Client: What is the target, and what are the two starting sequences?

Consultant: The target is a helix-turn-helix transcriptional regulator from Alphaproteobacteria, possibly one domain of a longer protein. Proteins of this family typically bind DNA to control genes.

Target sequence: MELTQELCKAARGLKQWSVKELAEASGLSVDTLRSFESGRTKRLSVGNQNAAVTAFEAAGIEFIPENGGGAGVRFSERGVDGQ

The binder is a nanobody, a single antibody domain that makes contact mainly through three loops, CDR1 to CDR3.

Starting nanobody: QVQLVESGGGLVQAGGSLRLSCAASGRTDGIYAMGWFRQAQGKEREFVATIRWRDGREYYTNSVKGRFTISRDDATNTVYLQMNSLKPEDTAIYYCAALVVTRGSTARGAPPTFYWGQGTQVTVSS

The two are predicted to dock like this:
């Protein structure tokens, strides 16, 4: 699953994190994240994507890969809605 | 607080190998992931590899896949980076990193805490 600019912004929105807070939680520089979210850089490297996703997952966010629908992001739930 | 101590850096010729290690001590019961970043002269620090603590899943940046292997020892909270087929482009300070979730992390959005080691120099000569 690719971490897109849109998914990254959405995940930050769910946590109400600034770019600086994501930088602090992921180990990525603020400049790297700003360039990605502004569109100056179209993709984070695979490694930097993993760093950002790891920070979000540690903070209770889940990324949903395409599985018949489009990719998404939500709060992690401990299977409460598993029918 | 978590303290991270790296070792294993040094000077090596291209094609050679090094093994880095990093031991975590202190309040380690919330470790979510440990791994390695690196910073070359004049460049931003970049992700190299990480291992997720709960299940051992490994992640690598593309430029090191197939050459570097991350591993861990759960009992000692130690992570290792085996670096093979080293290239001059791998020259950097390598930092151990740990991402720690405390039980105080709540719906208020407090971020997990990211800890760094002091770094160890790896120099690959051509």
């Amino acid at each position: 699953m690719e971490l897109t600019q849109e998914l990254c912004k959405a995940a930050r929105g769910l946590k109400q994190w600034s770019v600086k807070e994501l930088a602090e939680a992921s180990g990525l520089s603020v400049d790297t994240l700003r360039s990605f979210e502004s569109g100056r850089t179209k993709r984070l490297s695979v490694g930097n994507q993993n760093a950002a996703v790891t920070a979000f997952e540690a903070a209770g966010i889940e990324f949903i890969p395409e599985n018949g629908g489009g990719a998404g992001v939500r709060f992690s739930e401990r299977g409460v809605d598993g029918q | 607080q978590v303290q991270l101590v790296e070792s294993g850096g040094g000077l090596v010729q291209a094609g050679g190998s090094l093994r880095l290690s990093c031991a975590a001590s202190g309040r380690t019961d919330g470790i979510y992931a440990m791994g390695w970043f690196r910073q070359a002269q004049g460049k931003e620090r970049e992700f190299v590899a990480t291992i997720r603590w709960r299940d051992g899943r490994e992640y690598y940046t593309n430029s090191v896949k197939g050459r570097f292997t991350i591993s861990r020892d759960d009992a000692t909270n130690t992570v290792y980076l085996q670096m093979n087929s080293l290239k001059p482009e791998d020259t950097a300070i390598y930092y151990c990193a740990a991402l720690v979730v405390t039980r105080g992390s709540t719906a208020r959005g407090a971020p997990p805490t990211f800890y760094w080691g002091q770094g160890t120099q790896v120099t690959v000569s051509s």

Residues are counted straight along each chain, not by an antibody numbering scheme. The structures are computed, and so is every effect discussed here: each comes from an interface score given by a structure prediction model, and no experiment has confirmed any of them.

Client: Where does the starting nanobody sit?

Consultant: It is modelled on a largely helical surface with many small residues. Binder Tyr32, Leu99 and Val101 lie around target Thr54 and Ala58, and binder Arg52 forms a salt bridge with target Glu57. In CDR3, Pro111 and Pro112 rest on target Trp17, while Phe114 covers target Ala25, Ser26 and Gly27. This design is the first reference.

Client: Start with CDR2. With respect to the target, is the tyrosine 59 to histidine variant predicted to be an improvement on the reference?

Consultant: No, the prediction is roughly equal, so the reference stands. Tyr59 packs against target Asn50. His59 keeps that contact and adds a hydrogen bond to the same residue. Both side chains are aromatic and can sit beside a polar neighbor, which may be why little changes.

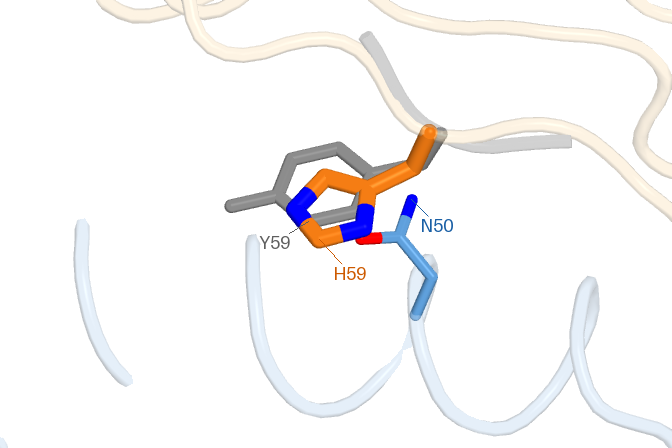
Tyrosine 59 to histidine beside target Asn50, with the old side chain gray, the new one orange and the target blue. Only one of the repeated predictions is pictured each time, with dashes for its possible hydrogen bonds; only those that persist from model to model count as bonds in the text.

Client: In CDR3, does proline 112 to alanine reduce the binder's affinity for the target?

Consultant: Yes, it is predicted to reduce it, and the reference is unchanged. Pro112 packs against target Trp17, Ala58 and Ala59. Ala112 only grazes Ala25 and Ala58. The likely reason is size: alanine offers less nonpolar surface to cover this patch.

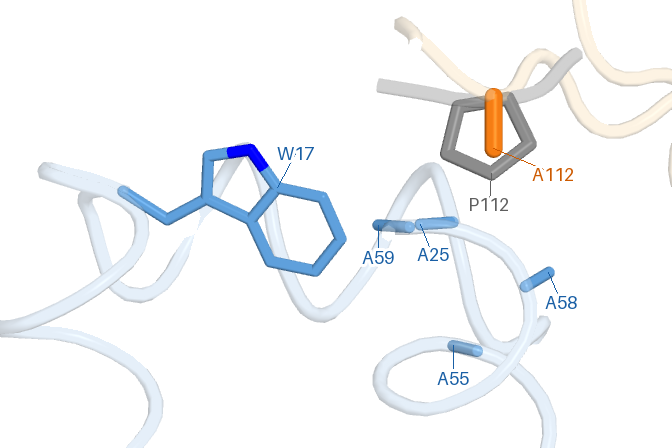
Proline 112 to alanine, with target Trp17, Ala25, Ala55, Ala58 and Ala59.

Client: Would a double replacement in CDR3, valine 101 to glycine with phenylalanine 114 to tyrosine, disrupt binding to the target?

Consultant: Yes, binding is predicted to weaken, and the reference stays. Gly101 has almost no contact with target Ala58, where Val101 packs. Tyr114 keeps the contacts of Phe114 with Ala25, Ser26 and Gly27. A new backbone hydrogen bond between binder Thr102 and Ala58 doesn't make up the difference. Losing valine's nonpolar side chain may be the cause, but the pair doesn't separate the two effects.

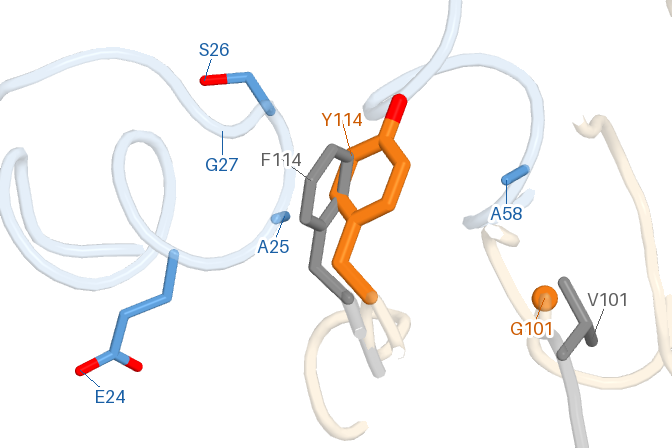
Valine 101 to glycine and phenylalanine 114 to tyrosine, with target Glu24, Ala25, Ser26, Gly27 and Ala58.

Client: Does arginine 52 to leucine in CDR2, again with phenylalanine 114 to tyrosine, make this binder a better binder?

Consultant: No, it is predicted to be no different, so the reference remains. Leu52 cannot form the salt bridge that Arg52 makes with target Glu57, and it only brushes Thr54. Binder Leu99 also loses its contact with Ala58, while Tyr114 again matches Phe114. The contacts alone would suggest a loss, so they don't explain the tie; one replacement may offset the other.

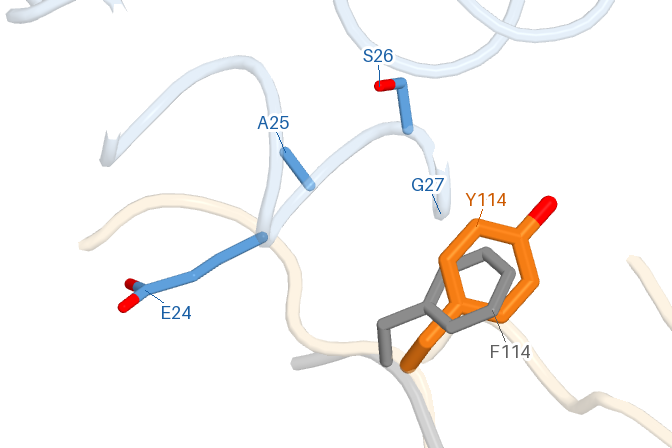
The phenylalanine 114 to tyrosine half of the double variant, with target Glu24, Ala25, Ser26 and Gly27.

Client: Say we engineer proline 112 to glutamate into the binder. Gain, loss, or no real change in binding?

Consultant: Loss, and a large one by prediction; the reference is kept. The model can't settle on a reliable placement for this variant, so its contacts can't be read. Pro112 sits against Trp17 and two alanines, and a negative charge probably suits so nonpolar a patch badly.

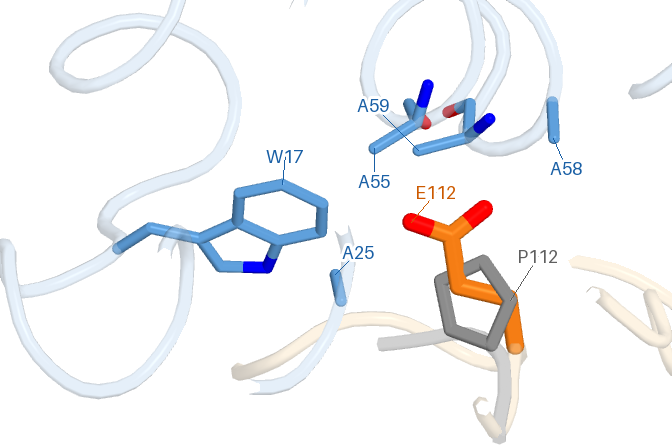
Proline 112 to glutamate, with target Trp17, Ala25, Ala55, Ala58 and Ala59.

Client: Next is a CDR3 pair, alanine 110 to serine with proline 111 to arginine. Is this variant predicted to be an improvement on the reference?

Consultant: Yes, an improvement, and both replacements carry forward into a new reference. Ala110 has no steady contact, whereas the backbone of Ser110 hydrogen-bonds to target Lys15 and Trp17. Arg111 keeps the packing on Trp17 that Pro111 has, extends it to Glu21, and forms salt bridges with Glu21 and Glu24. Opposite charges plausibly help here, though the pair doesn't show how the gain is shared. Nearby, Thr106 now packs on Gly60, and the backbones of Gly109 and Lys15 pair.

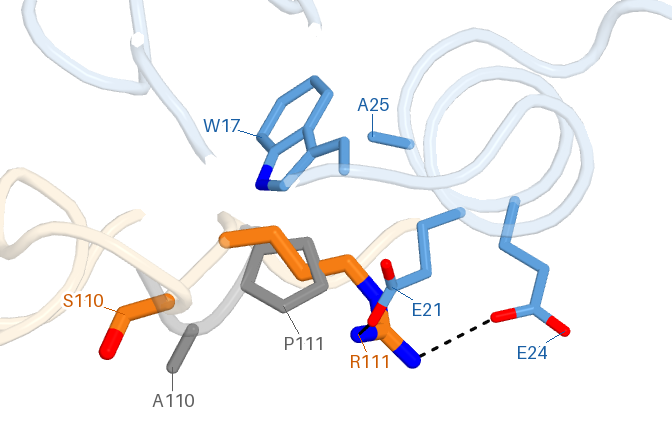
Alanine 110 to serine and proline 111 to arginine, with target Trp17, Glu21, Glu24 and Ala25.

Client: Still in CDR3, does threonine 106 to methionine with phenylalanine 114 to tryptophan reduce affinity for the target?

Consultant: Yes, it is predicted to reduce it greatly, and the reference stays. Met106 keeps every contact of Thr106: the backbone hydrogen bond to Lys15 and the packing on Ala59 and Gly60. Trp114 gains a side-chain hydrogen bond to the backbone of Ala25 but no longer packs on Gly27. Tryptophan's bulk may fit poorly, yet the contacts don't account for so large a drop, and neither replacement can be blamed alone.

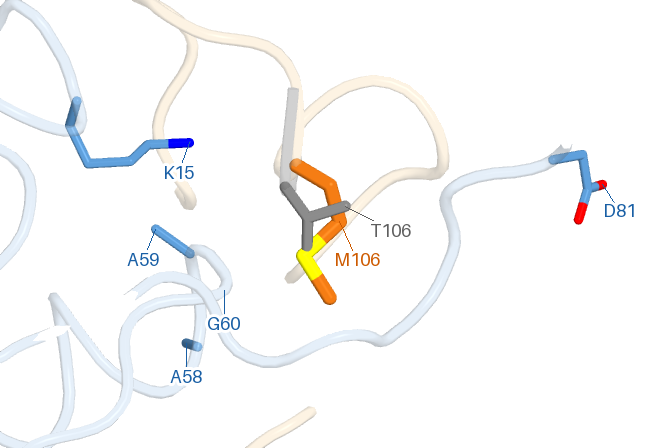
The threonine 106 to methionine half of the double variant, with target Lys15, Ala58, Ala59, Gly60 and Asp81.

Client: Would arginine 108 to alanine together with arginine 111 to proline disrupt binding?

Consultant: Yes, binding is predicted to be weaker, so the reference holds. Arg108 packs on target Phe75, while Ala108 merely skims Lys15. Pro111 has no steady contact, so the salt bridges to Glu21 and Glu24 disappear, along with the Thr106 packing on Gly60 and the Ser110 backbone bond to Trp17. Loss of positive charge facing two glutamates is a reasonable explanation, but the two arginines change together.

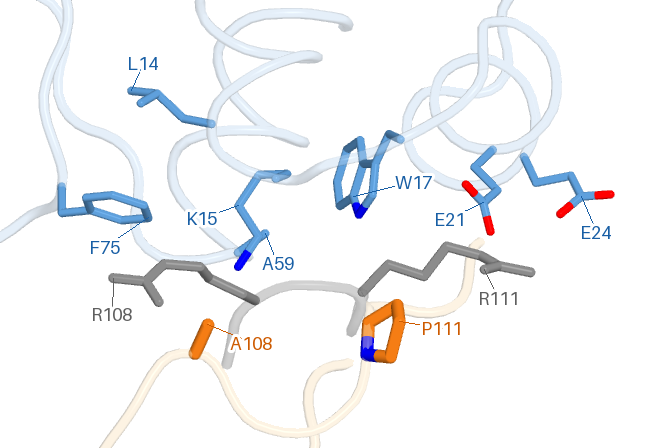
Arginine 108 to alanine and arginine 111 to proline, with target Leu14, Lys15, Trp17, Glu21, Glu24, Ala59 and Phe75.

Client: Does alanine 107 to isoleucine, in the middle of CDR3, make this a better binder?

Consultant: No, a much worse one by prediction, and the reference doesn't move. The backbone of Ala107 hydrogen-bonds to Lys15; Ile107 packs on Gly60 instead. Arg108 picks up a backbone bond to Lys15, but Thr106 loses its own, as well as its packing on Ala59, and Asn62 leaves Val46. Isoleucine's extra bulk probably forces the loop to rearrange.

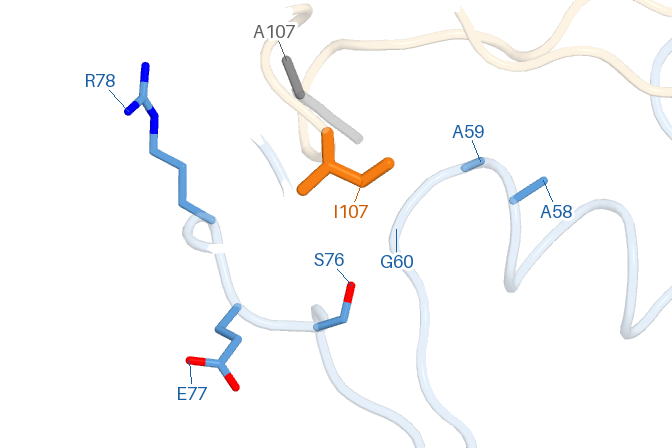
Alanine 107 to isoleucine, the old binder laid onto the new pose, with target Ala58, Ala59, Gly60, Ser76, Glu77 and Arg78.

Client: Say we combine tyrosine 32 to histidine in CDR1 with arginine 111 to serine in CDR3. Gain, loss, or no real change?

Consultant: Loss, the model predicts, and the reference is retained. His32 still packs on Glu57 and Ala58 but gives up Thr54. Ser111 barely meets Trp17 and can't form salt bridges with Glu21 and Glu24. Thr106 also loses its contacts with Lys15, Ala59 and Gly60, while Arg108 gains a backbone bond to Lys15. The missing charge at 111 is a likely contributor, but the histidine's share is unknown.

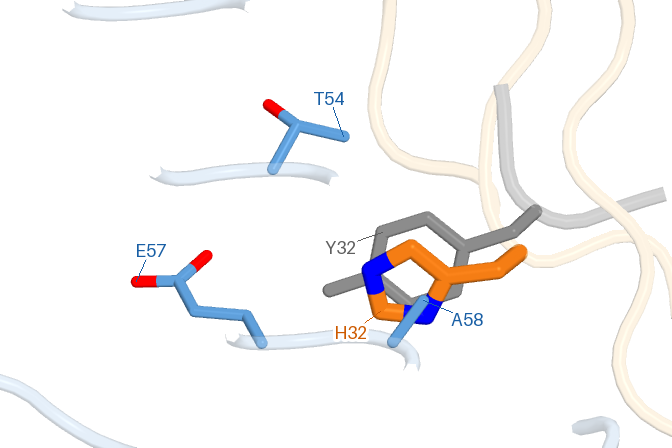
The tyrosine 32 to histidine half of the double variant, with target Thr54, Glu57 and Ala58.

Client: Is proline 112 to asparagine predicted to be an improvement on the reference?

Consultant: No, a large step backward, and the reference stays. Asn112 still packs on Ala58 and Ala59, and its side chain hydrogen-bonds to the backbone of Ala55, but contact with Trp17 is gone. The whole pose shifts, and Thr106 loses its contacts. A polar side chain probably suits this nonpolar patch less well than proline.

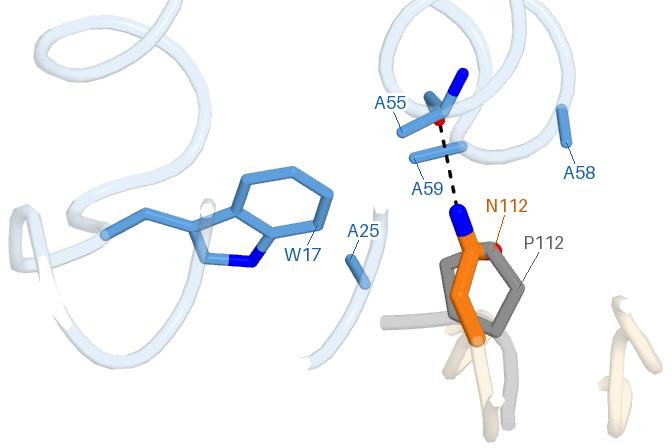
Proline 112 to asparagine, with target Trp17, Ala25, Ala55, Ala58 and Ala59.

Client: Does phenylalanine 114 to methionine, on its own, reduce the binder's affinity for the target?

Consultant: No, it is predicted to raise it, and methionine 114 joins the reference. Phe114 packs on Ala25, Ser26 and Gly27, whereas Met114 packs on Ser26 alone. Fewer contacts don't explain a gain. Methionine is nonpolar like phenylalanine but more flexible, which may let it settle more easily.

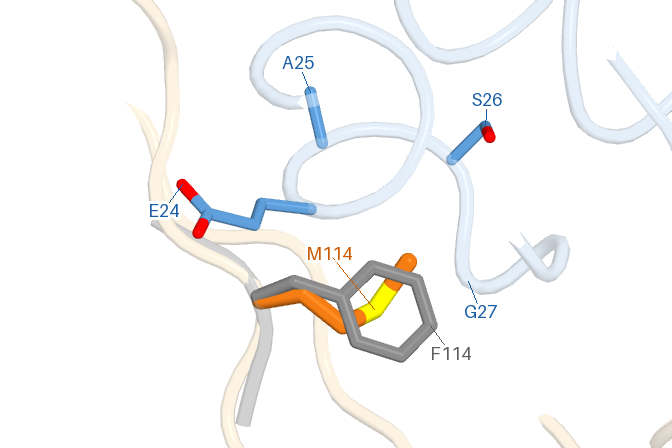
Phenylalanine 114 to methionine, with target Glu24, Ala25, Ser26 and Gly27.

Client: Would serine 110 to tyrosine disrupt binding?

Consultant: No, binding looks undisturbed in the prediction, and the reference is unchanged. The backbone bond at 110 moves from Trp17 to Lys15, and Tyr110 packs on Ala59 and Gly60 and hydrogen-bonds to Glu77. Ala107 reaches Phe75 and Arg108 bonds to Lys15, but Thr106 loses all its contacts. These gains and losses probably cancel.

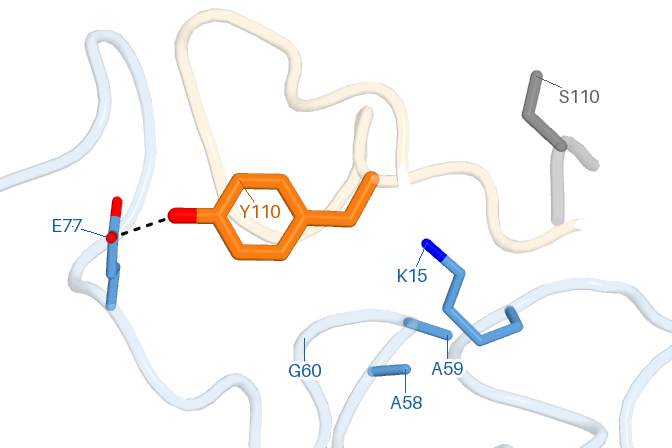
Serine 110 to tyrosine, the old binder laid onto the new pose, with target Lys15, Ala58, Ala59, Gly60 and Glu77.

Client: Does serine 105 to isoleucine, also in CDR3, make this binder a better binder?

Consultant: No, it's predicted to be no different, so the reference stands. Ser105 hardly meets Lys15 and Ala59, and Ile105 hardly meets Gly79. Around it, Ser110 gains bonds to Lys15 and Ala58 and packs on Ala59, as Thr106 lets go of Lys15, Ala59 and Gly60. A side chain with so little contact plausibly matters little.

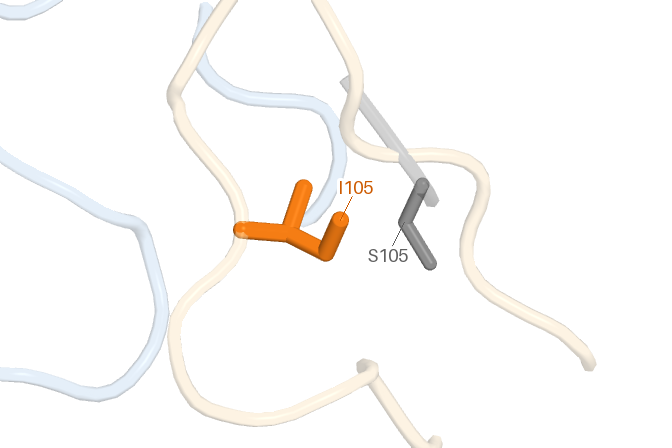
Serine 105 to isoleucine, the old binder laid onto the new pose, with no target residue close enough to be drawn.

Client: Say we engineer serine 110 to phenylalanine. Gain, loss, or no real change?

Consultant: No real change is predicted, and the reference is kept. Phe110 packs on Ala59, Gly79 and Val80, and its backbone bonds to Lys15 instead of Trp17. Thr106 again loses its contacts. As with tyrosine, new packing at 110 seems to be paid for elsewhere in the loop.

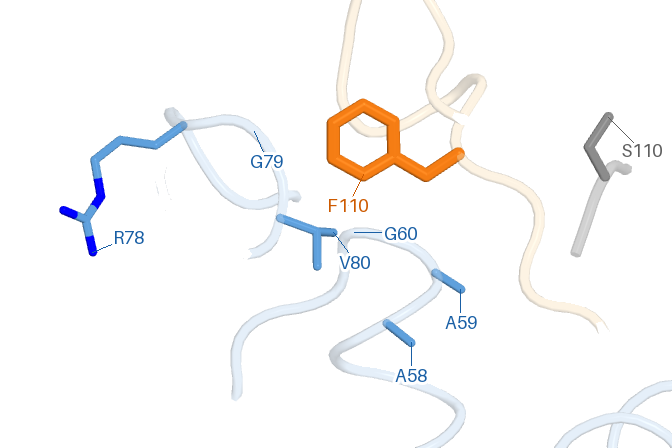
Serine 110 to phenylalanine, the old binder laid onto the new pose, with target Ala58, Ala59, Gly60, Arg78, Gly79 and Val80.

Client: Back in CDR2, is threonine 50 to asparagine predicted to be an improvement on the reference?

Consultant: Yes, an improvement, and asparagine 50 is carried forward. Binder Thr50 makes only slight contact with target Asn50. Binder Asn50 hydrogen-bonds to both target Asn50 and target Thr54. A polar side chain able to bond with these two polar neighbors is the likely reason.

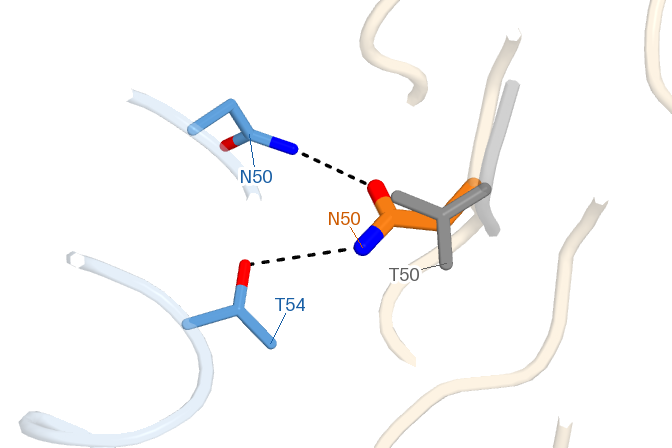
Threonine 50 to asparagine on the binder, with target Asn50 and Thr54.

Client: Does serine 110 to alanine reduce affinity for the target?

Consultant: No, the prediction leaves it as is, and the reference stays. Ala110 packs on Ala59 and Val80, and its backbone bonds to Lys15 rather than Trp17. Tyr32, Val101 and Ser105 gain contacts with Val80, while Val101 leaves Ala58, Thr106 leaves Ala59 and Arg111 leaves Trp17. Serine's hydroxyl therefore seems dispensable.

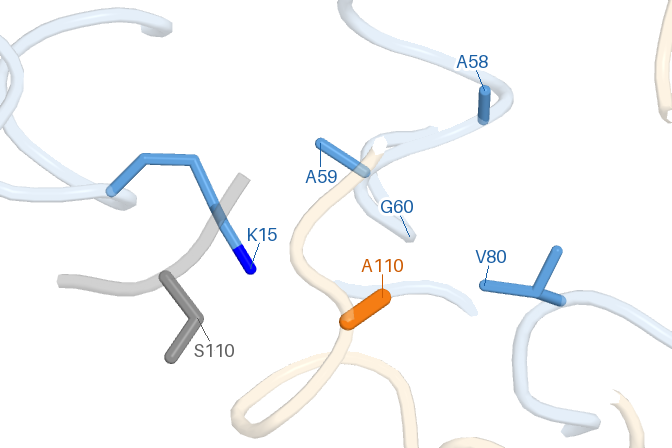
Serine 110 to alanine, the old binder laid onto the new pose, with target Lys15, Ala58, Ala59, Gly60 and Val80.

Client: Would glycine 109 to tyrosine disrupt binding?

Consultant: No, binding again looks undisturbed by prediction, and the reference remains. Gly109 pairs backbone to backbone with Lys15, a bond Tyr109 loses. Arg108 gains a backbone bond to Lys15, Ala107 packs on Gly60, and Ser110 bonds to the backbone of Ala58. Against that, Thr106 leaves Ala59, Ser110 leaves Trp17 and Arg111 leaves Trp17. The exchange seems roughly even.

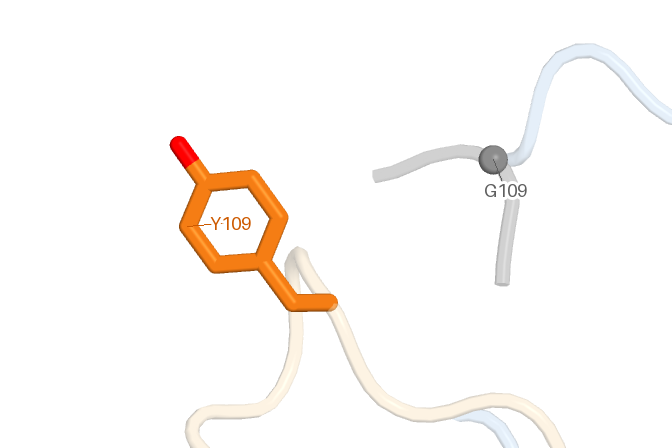
Glycine 109 to tyrosine, the old binder laid onto the new pose, with no target residue close enough to be drawn.

Client: Which design finishes as the best?

Consultant: The last reference, which carries asparagine 50, serine 110, arginine 111 and methionine 114. It is predicted to be far better than the start, with a confidently modelled interface.

Final nanobody: QVQLVESGGGLVQAGGSLRLSCAASGRTDGIYAMGWFRQAQGKEREFVANIRWRDGREYYTNSVKGRFTISRDDATNTVYLQMNSLKPEDTAIYYCAALVVTRGSTARGSRPTMYWGQGTQVTVSS

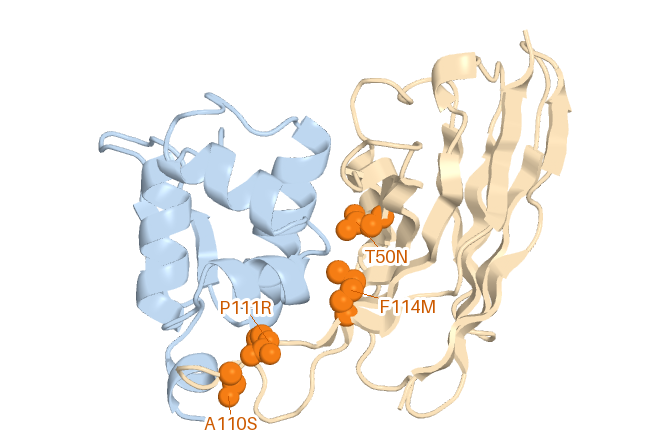
The whole final complex, with the target pale blue, the binder pale orange and the side chains that differ from the start as orange spheres.

Client: So what does this target want from a binder?

Consultant: The predictions favor a compact nonpolar residue at 112, against target Trp17, Ala58 and Ala59. Proline does best there; alanine is worse, and asparagine and glutamate are far worse, so avoid polarity and charge.

At 111 they favor a positive side chain facing Glu21 and Glu24. Proline and serine accompany weaker predictions, though always alongside another replacement. At binder 50, asparagine suits target Asn50 and Thr54. At 114, methionine is preferred to phenylalanine; tryptophan appears only in a much weaker pair, so its own effect is uncertain.

Keep 107 small, since isoleucine there is predicted to be very costly. Tyr32 and Val101 are sensible to keep around Ala58, but each is tested only in a pair. Arg52 still forms its salt bridge with Glu57, though its replacement, also in a pair, makes no clear difference.

Positions 59, 105, 109 and 110 tolerate the changes tried, so they offer freedom more than binding strength. A broader lesson is that added contacts don't guarantee a gain: in this CDR3, a new contact often comes with the loss of another.